# A nanobody against a Selenomonas DUF739 protein

The target was a DUF739 domain-containing protein from Selenomonas, possibly just one domain of it. The binding site combined helical surface with loops, including both ends of the chain.

Target sequence: MGAQFNYNKLKGRIVEKLGSQTALATQMGISAITLTQKLKGRVAFKNDEILHMSRILDIPSNDIPVYFFCNED

Starting binder, a 124-residue nanobody (VHH): DVQLVESGGGLVHPGGSLRLSCAASGRTRGIAAMGWFRQAPGKDREFVAAISWSGGDTYYADSVQGRFTISRDNDKNSVYLQMNSLKPEDTAVYYCAAKVLVREDGEPIERLYWGRGTQVTVSS

The two are predicted to dock like this:
Amino acid sequence: MGAQFNYNKLKGRIVEKLGSQTALATQMGISAITLTQKLKGRVAFKNDEILHMSRILDIPSNDIPVYFFCNED
Amino acid sequence: DVQLVESGGGLVHPGGSLRLSCAASGRTRGIAAMGWFRQAPGKDREFVAAISWSGGDTYYADSVQGRFTISRDNDKNSVYLQMNSLKPEDTAVYYCAAKVLVREDGEPIERLYWGRGTQVTVSS
């Protein structure tokens, strides 16, 4: 009954702020493959990764749920 | 599948308090986060609060910051929303949500599950 979760808004923010997902992976210290799997919903983001990404992407804490917990269709 | 059941809604006067509960059942092993959304008549559903399942980090919409507190009980697969200093603007159906990592055909995928909702009415 659940809908597949997607990170489309987060992907847009990544491109806006950094130009590529590879640039984000480098700043987070993870492989580009790992980040791609997380952005596909195949691997969950850890709590510290969410906070770290939010700082890199200039996402205020009150906007974090828009990127990581809301499912925009 | 995961089922979410909300309880604790009701009618309360402005300034009052309510405590919402949400229990998850079924295939709950992959829960990554749980939270609350609300929808008032004629409006879009909006985010209220969320808590990460490992680590317990909490997130709140600006409109409820300082008045609402989200908490969890991992042993009961439950999340709670303590709502204080309620205002008429808080009137809405409150929905529990869970983001769960599940396996489909051997592949993990995140899915978002919703409860049926519980009505909260703040009125004189």

Numbering runs sequentially along each chain, rather than by an antibody scheme. All structures and effects described here were computed, and no binding was measured.

Initially, the binder's CDR3 lay along target residues M1 to Y7 and the loop at G41, while CDR1, CDR2 and the framework met target N47 and the stretch from N62 to C70. Each candidate carried one binder substitution and was compared with the baseline, the best design up to that point.

## L112M

L112M, in CDR3, was predicted to be strongly beneficial and became the baseline. Like leucine, methionine rested against target F5 and formed a backbone hydrogen bond with target A3. Elsewhere, binder D57 gained contact with target N47, while binder P108 and I109 lost theirs with target R42. These shifts do not explain the gain, though an unbranched side chain may have fitted more easily.

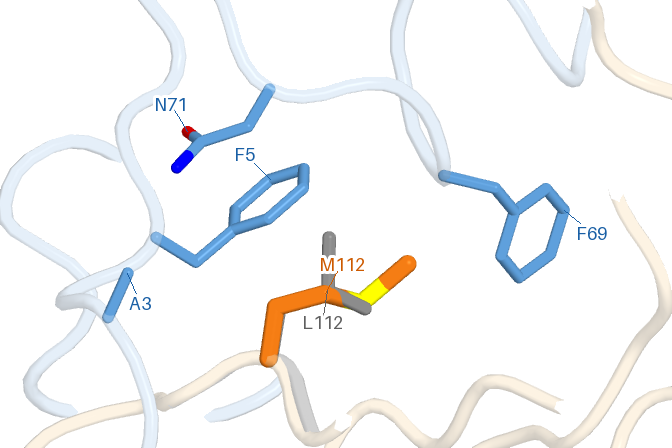
L112M beside target A3, F5, F69 and N71, with the old side chain gray, the new one orange and target residues blue. These views use one predicted model apiece and draw its polar contacts as dashes; the text counts only contacts that most of the models share.

## A33M

With A33M in CDR1, the candidate was predicted to bind far more tightly, and the substitution was kept. Both residues touched target F69, but methionine offers an aromatic ring more nonpolar surface. Binder A97 also reached F69, and binder Y60 and Q65 gained hydrogen bonds to target N62, although the D57 contact was lost. The longer side chain may have improved the seating of the whole interface.

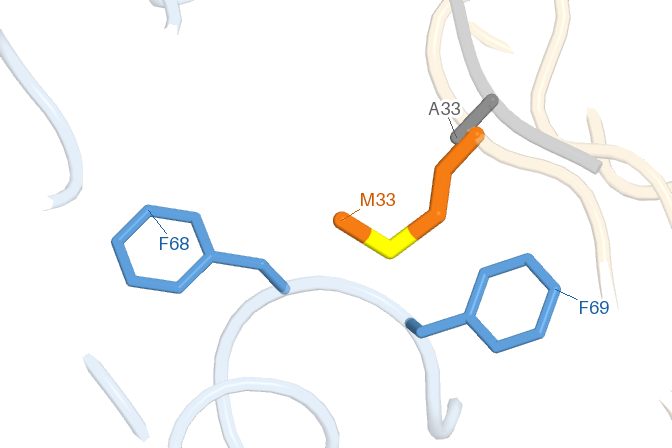
A33M with target F68 and F69.

## A32L

The CDR1 substitution A32L was predicted to be beneficial and joined both methionines in the baseline. Alanine had made no consistent contact, whereas leucine reached target A44, probably adding a small hydrophobic patch.

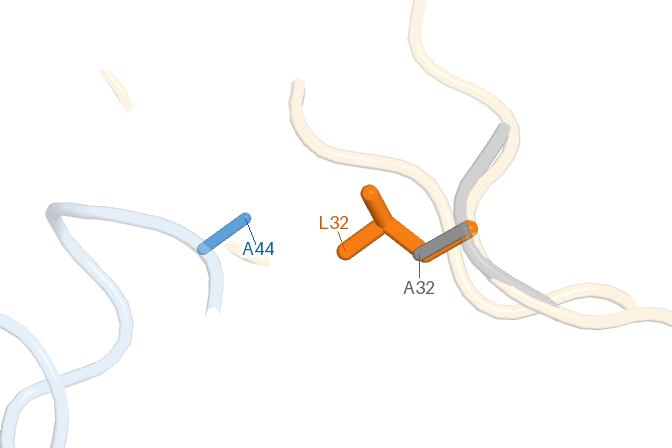
A32L next to target A44.

## Y59T

Y59T, in CDR2, was predicted to be strongly deleterious and was dropped. Tyrosine had lain against target S61, I64 and P65. The threonine candidate could not be placed reliably on the target, so its contacts are unknown. A short, branched side chain probably could not cover the same surface as a ring.

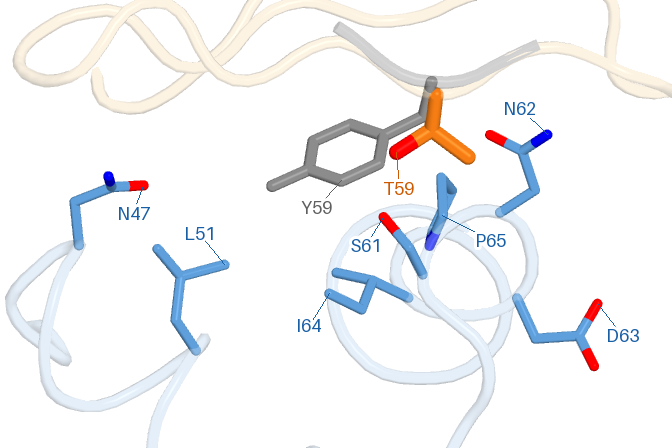
Y59T, laid onto the baseline's pose, near target S61, N62, I64 and P65.

## I109L

Predicted binding was essentially unchanged by I109L in CDR3, and isoleucine stayed. Leucine retained the contact with target Q4 but not those with G41 and R42, suggesting that the latter contributed little.

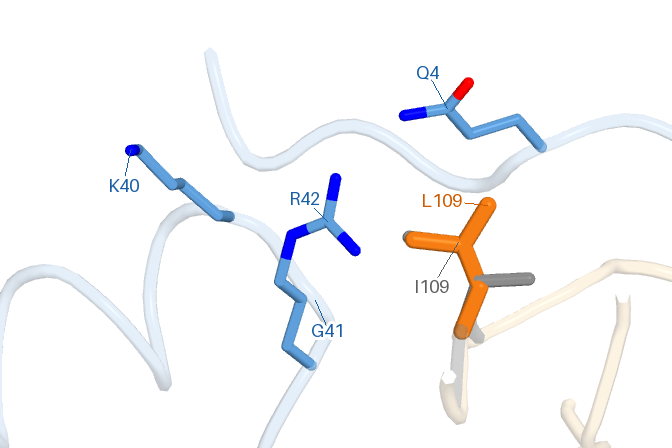
I109L among target Q4, K40, G41 and R42.

## P108Y

P108Y, also in CDR3, was predicted to be neutral and was not adopted. Proline and tyrosine both only grazed target G41 and R42, so the added aromatic surface apparently went unused.

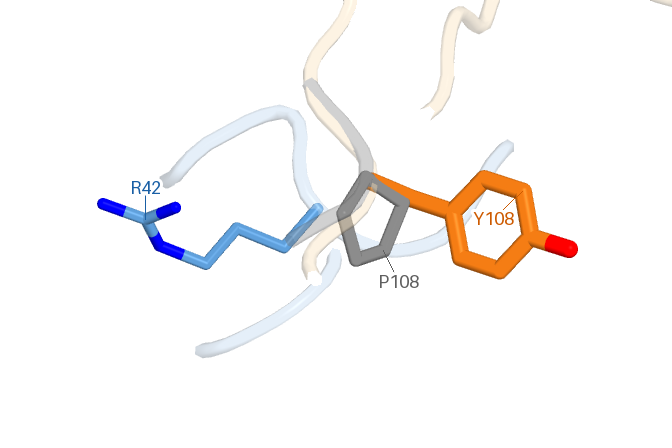
P108Y near target R42.

## K99D

The candidate carrying K99D in CDR3 was predicted to bind far more weakly and was discarded. Lysine had laid its aliphatic stem against target F5 and F69 and hydrogen-bonded to target Y7 and the F68 backbone. With aspartate, no dependable binding geometry emerged. Aspartate is shorter, oppositely charged and unable to donate those bonds when ionized; any of these differences could have mattered.

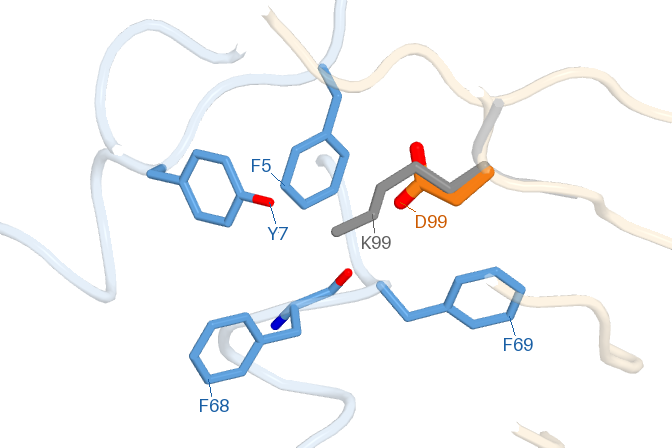
K99D, laid onto the baseline's pose, with target F5, Y7, F68 and F69.

## M33A

The reversion M33A was predicted to be deleterious, so methionine remained. Alanine still touched target F69, but binder Y59 lost target S61, and the bonds from binder Y60 and Q65 to target N62 gave way to one from binder D62. This supported the inference that M33 helped position distant parts of the binder.

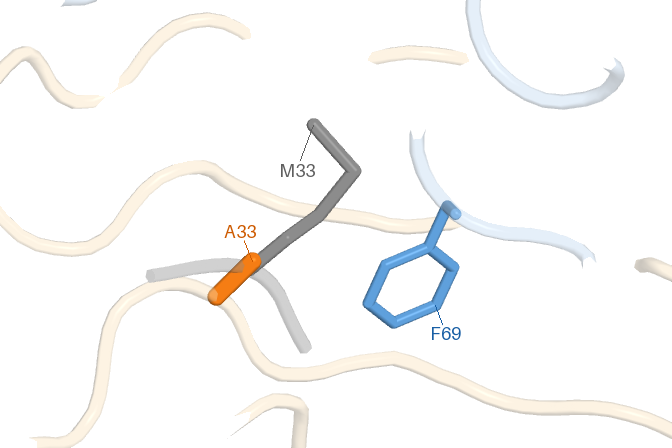
M33A against target F69.

## M112Q

M112Q was predicted to be neutral, leaving the baseline as it was. Methionine by now touched both target F5 and F69. Glutamine gave up those contacts, kept the backbone bond to target A3 and hydrogen-bonded to the F69 backbone, while binder I109 lost target G41. A polar side chain of similar length could apparently trade packing for a hydrogen bond.

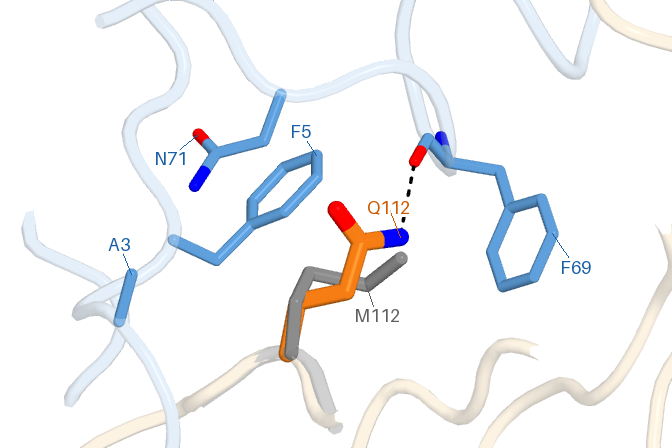
M112Q with target A3, F5, F69 and N71.

## Y59H

Y59H made little difference to predicted binding, and tyrosine was retained. Histidine preserved the contacts with target I64 and P65 and hydrogen-bonded to the side chain and backbone of target S61. Set beside the threonine result, this suggested that a flat ring mattered more than tyrosine itself.

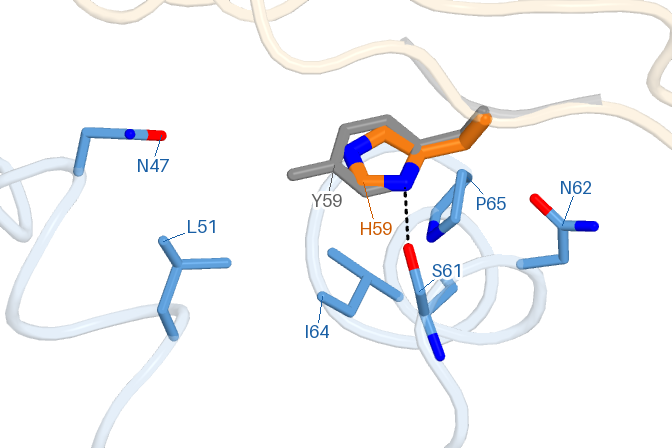
Y59H near target S61, N62, I64 and P65.

## E110M

In CDR3, E110M was predicted to be strongly deleterious and was rejected. Methionine kept the backbone bonds to target F5 and G41 and added nonpolar contacts with F5 and A44, but lost glutamate's hydrogen bond to target Y7. Binder Y59, Y60 and I109 also lost contacts, while P108 gained one. The extra packing seemingly could not replace a well-placed polar interaction.

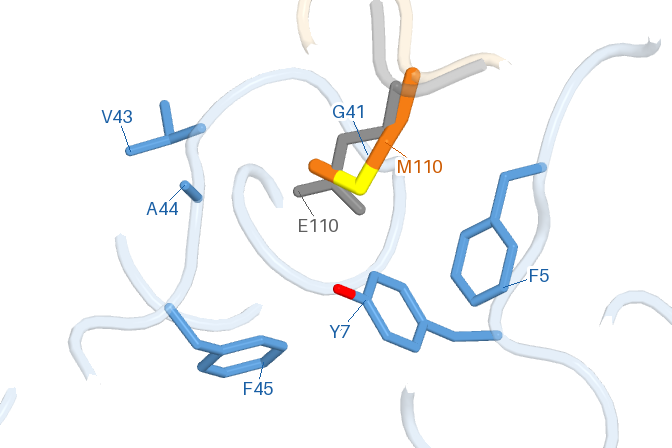
E110M among target F5, Y7, G41, V43, A44 and F45.

## S54T

The CDR2 substitution S54T was predicted to be neutral and was not carried forward. Serine had only brushed target N47, and threonine made no lasting contact, as might be expected at the interface's edge.

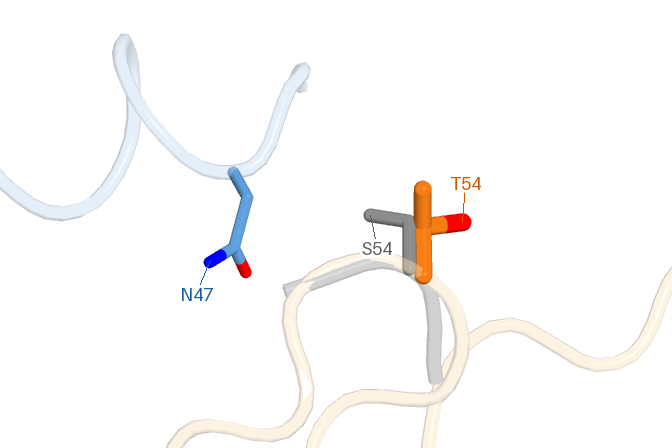
S54T near target N47.

## M112S

With M112S, the candidate was predicted to bind more weakly and was set aside. The backbone bond to target A3 survived, but the contacts with target F5 and F69 disappeared, and binder R111 shifted its packing from target G2 to Q4. Unlike glutamine, serine was probably too short to make a compensating bond.

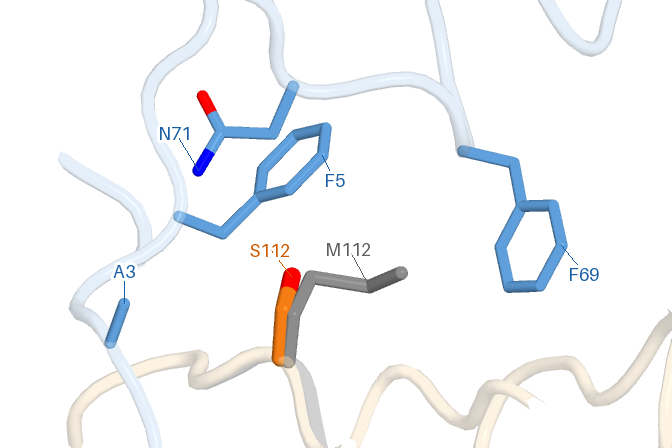
M112S with target A3, F5, F69 and N71.

## M112W

M112W was predicted to be strongly deleterious, so methionine stayed. Tryptophan made the same local contacts with target A3, F5 and F69, yet binder Y59, Y60 and Q65 lost their hold on target S61 and N62. The bulky ring may have fitted only by displacing the binder.

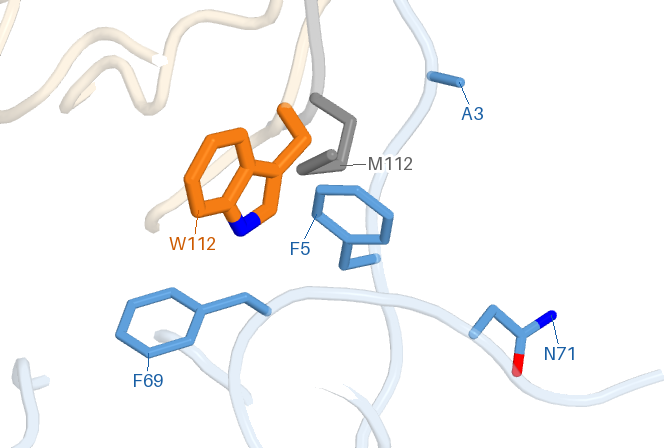
M112W with target A3, F5, F69 and N71.

## L32F

Far weaker binding was predicted for L32F, and leucine was kept. Phenylalanine still met target A44, and binder R111 gained target Q4, but binder Y59, Y60 and A97 lost interactions with target S61, N62 and F69, respectively. The position seemed to favor a medium-sized side chain over either a methyl group or a phenyl ring.

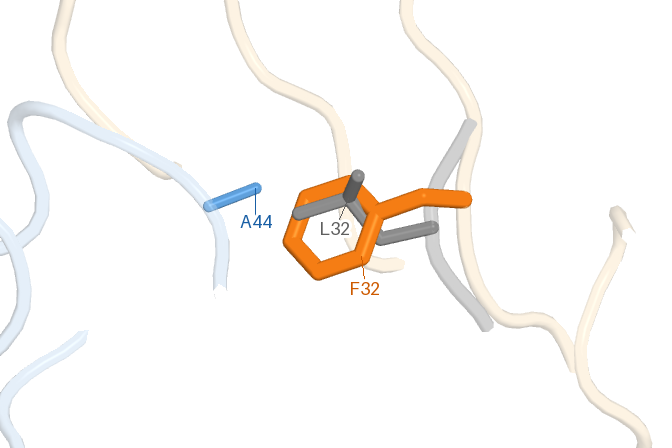
L32F next to target A44.

## G55N

G55N, in CDR2, was predicted to be neutral, and glycine remained. Both residues made only glancing contact with target N47, so the added amide apparently found no useful partner.

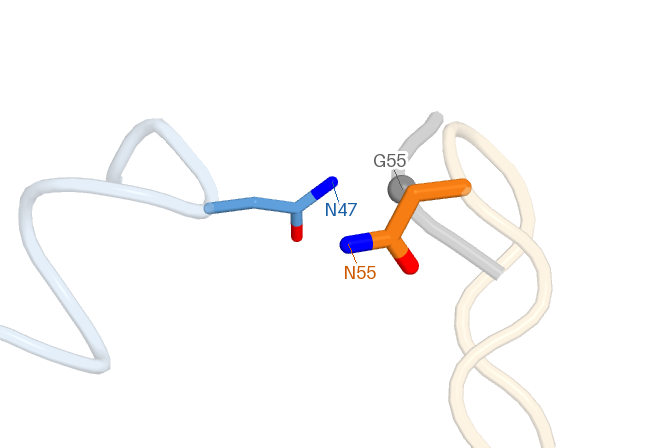
G55N near target N47.

## The resulting design

The best design combined A32L + A33M + L112M. Its interface was modelled with confidence, and it was predicted to bind far more tightly than the starting nanobody.

Final sequence: DVQLVESGGGLVHPGGSLRLSCAASGRTRGILMMGWFRQAPGKDREFVAAISWSGGDTYYADSVQGRFTISRDNDKNSVYLQMNSLKPEDTAVYYCAAKVLVREDGEPIERMYWGRGTQVTVSS

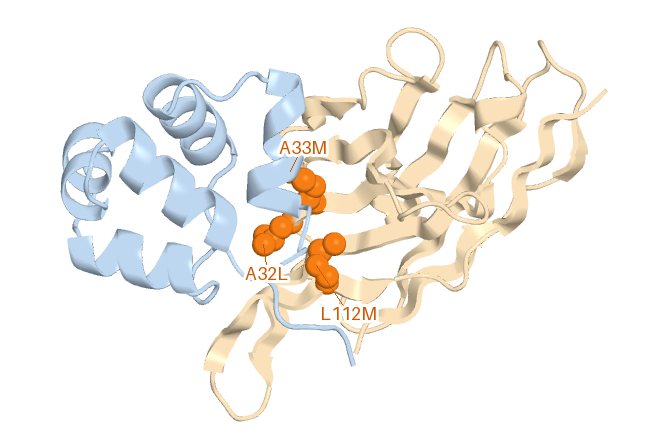
The final complex, with the target pale blue, the binder pale orange and the side chains that differ from the start as orange spheres.

## What this target wants from a binder

The predictions favored a nonpolar core around target F69 and F5, supplied by binder M33, F37, F47, A50, A97, M112 and the stem of K99. Binder position 33 preferred methionine to alanine. Position 112 suited a long, unbranched side chain, either methionine or glutamine. Position 32 did best with leucine against target A44, and position 59 with a ring, tyrosine or histidine, against target I64 and P65.

The favored polar anchors were binder K99 and E110, both bonded to target Y7, alongside the backbone pairing of CDR3 with target A3, F5 and G41. The substitutions tried at binder positions 54, 55, 108 and 109 had little predicted effect.

The predictions argued against aspartate at 99, methionine at 110, short side chains at 33, 59 or 112, and bulky aromatics at 32 or 112. Those aromatics kept their local contacts while distant ones were lost, so a side chain is best judged by its effect on the whole interface.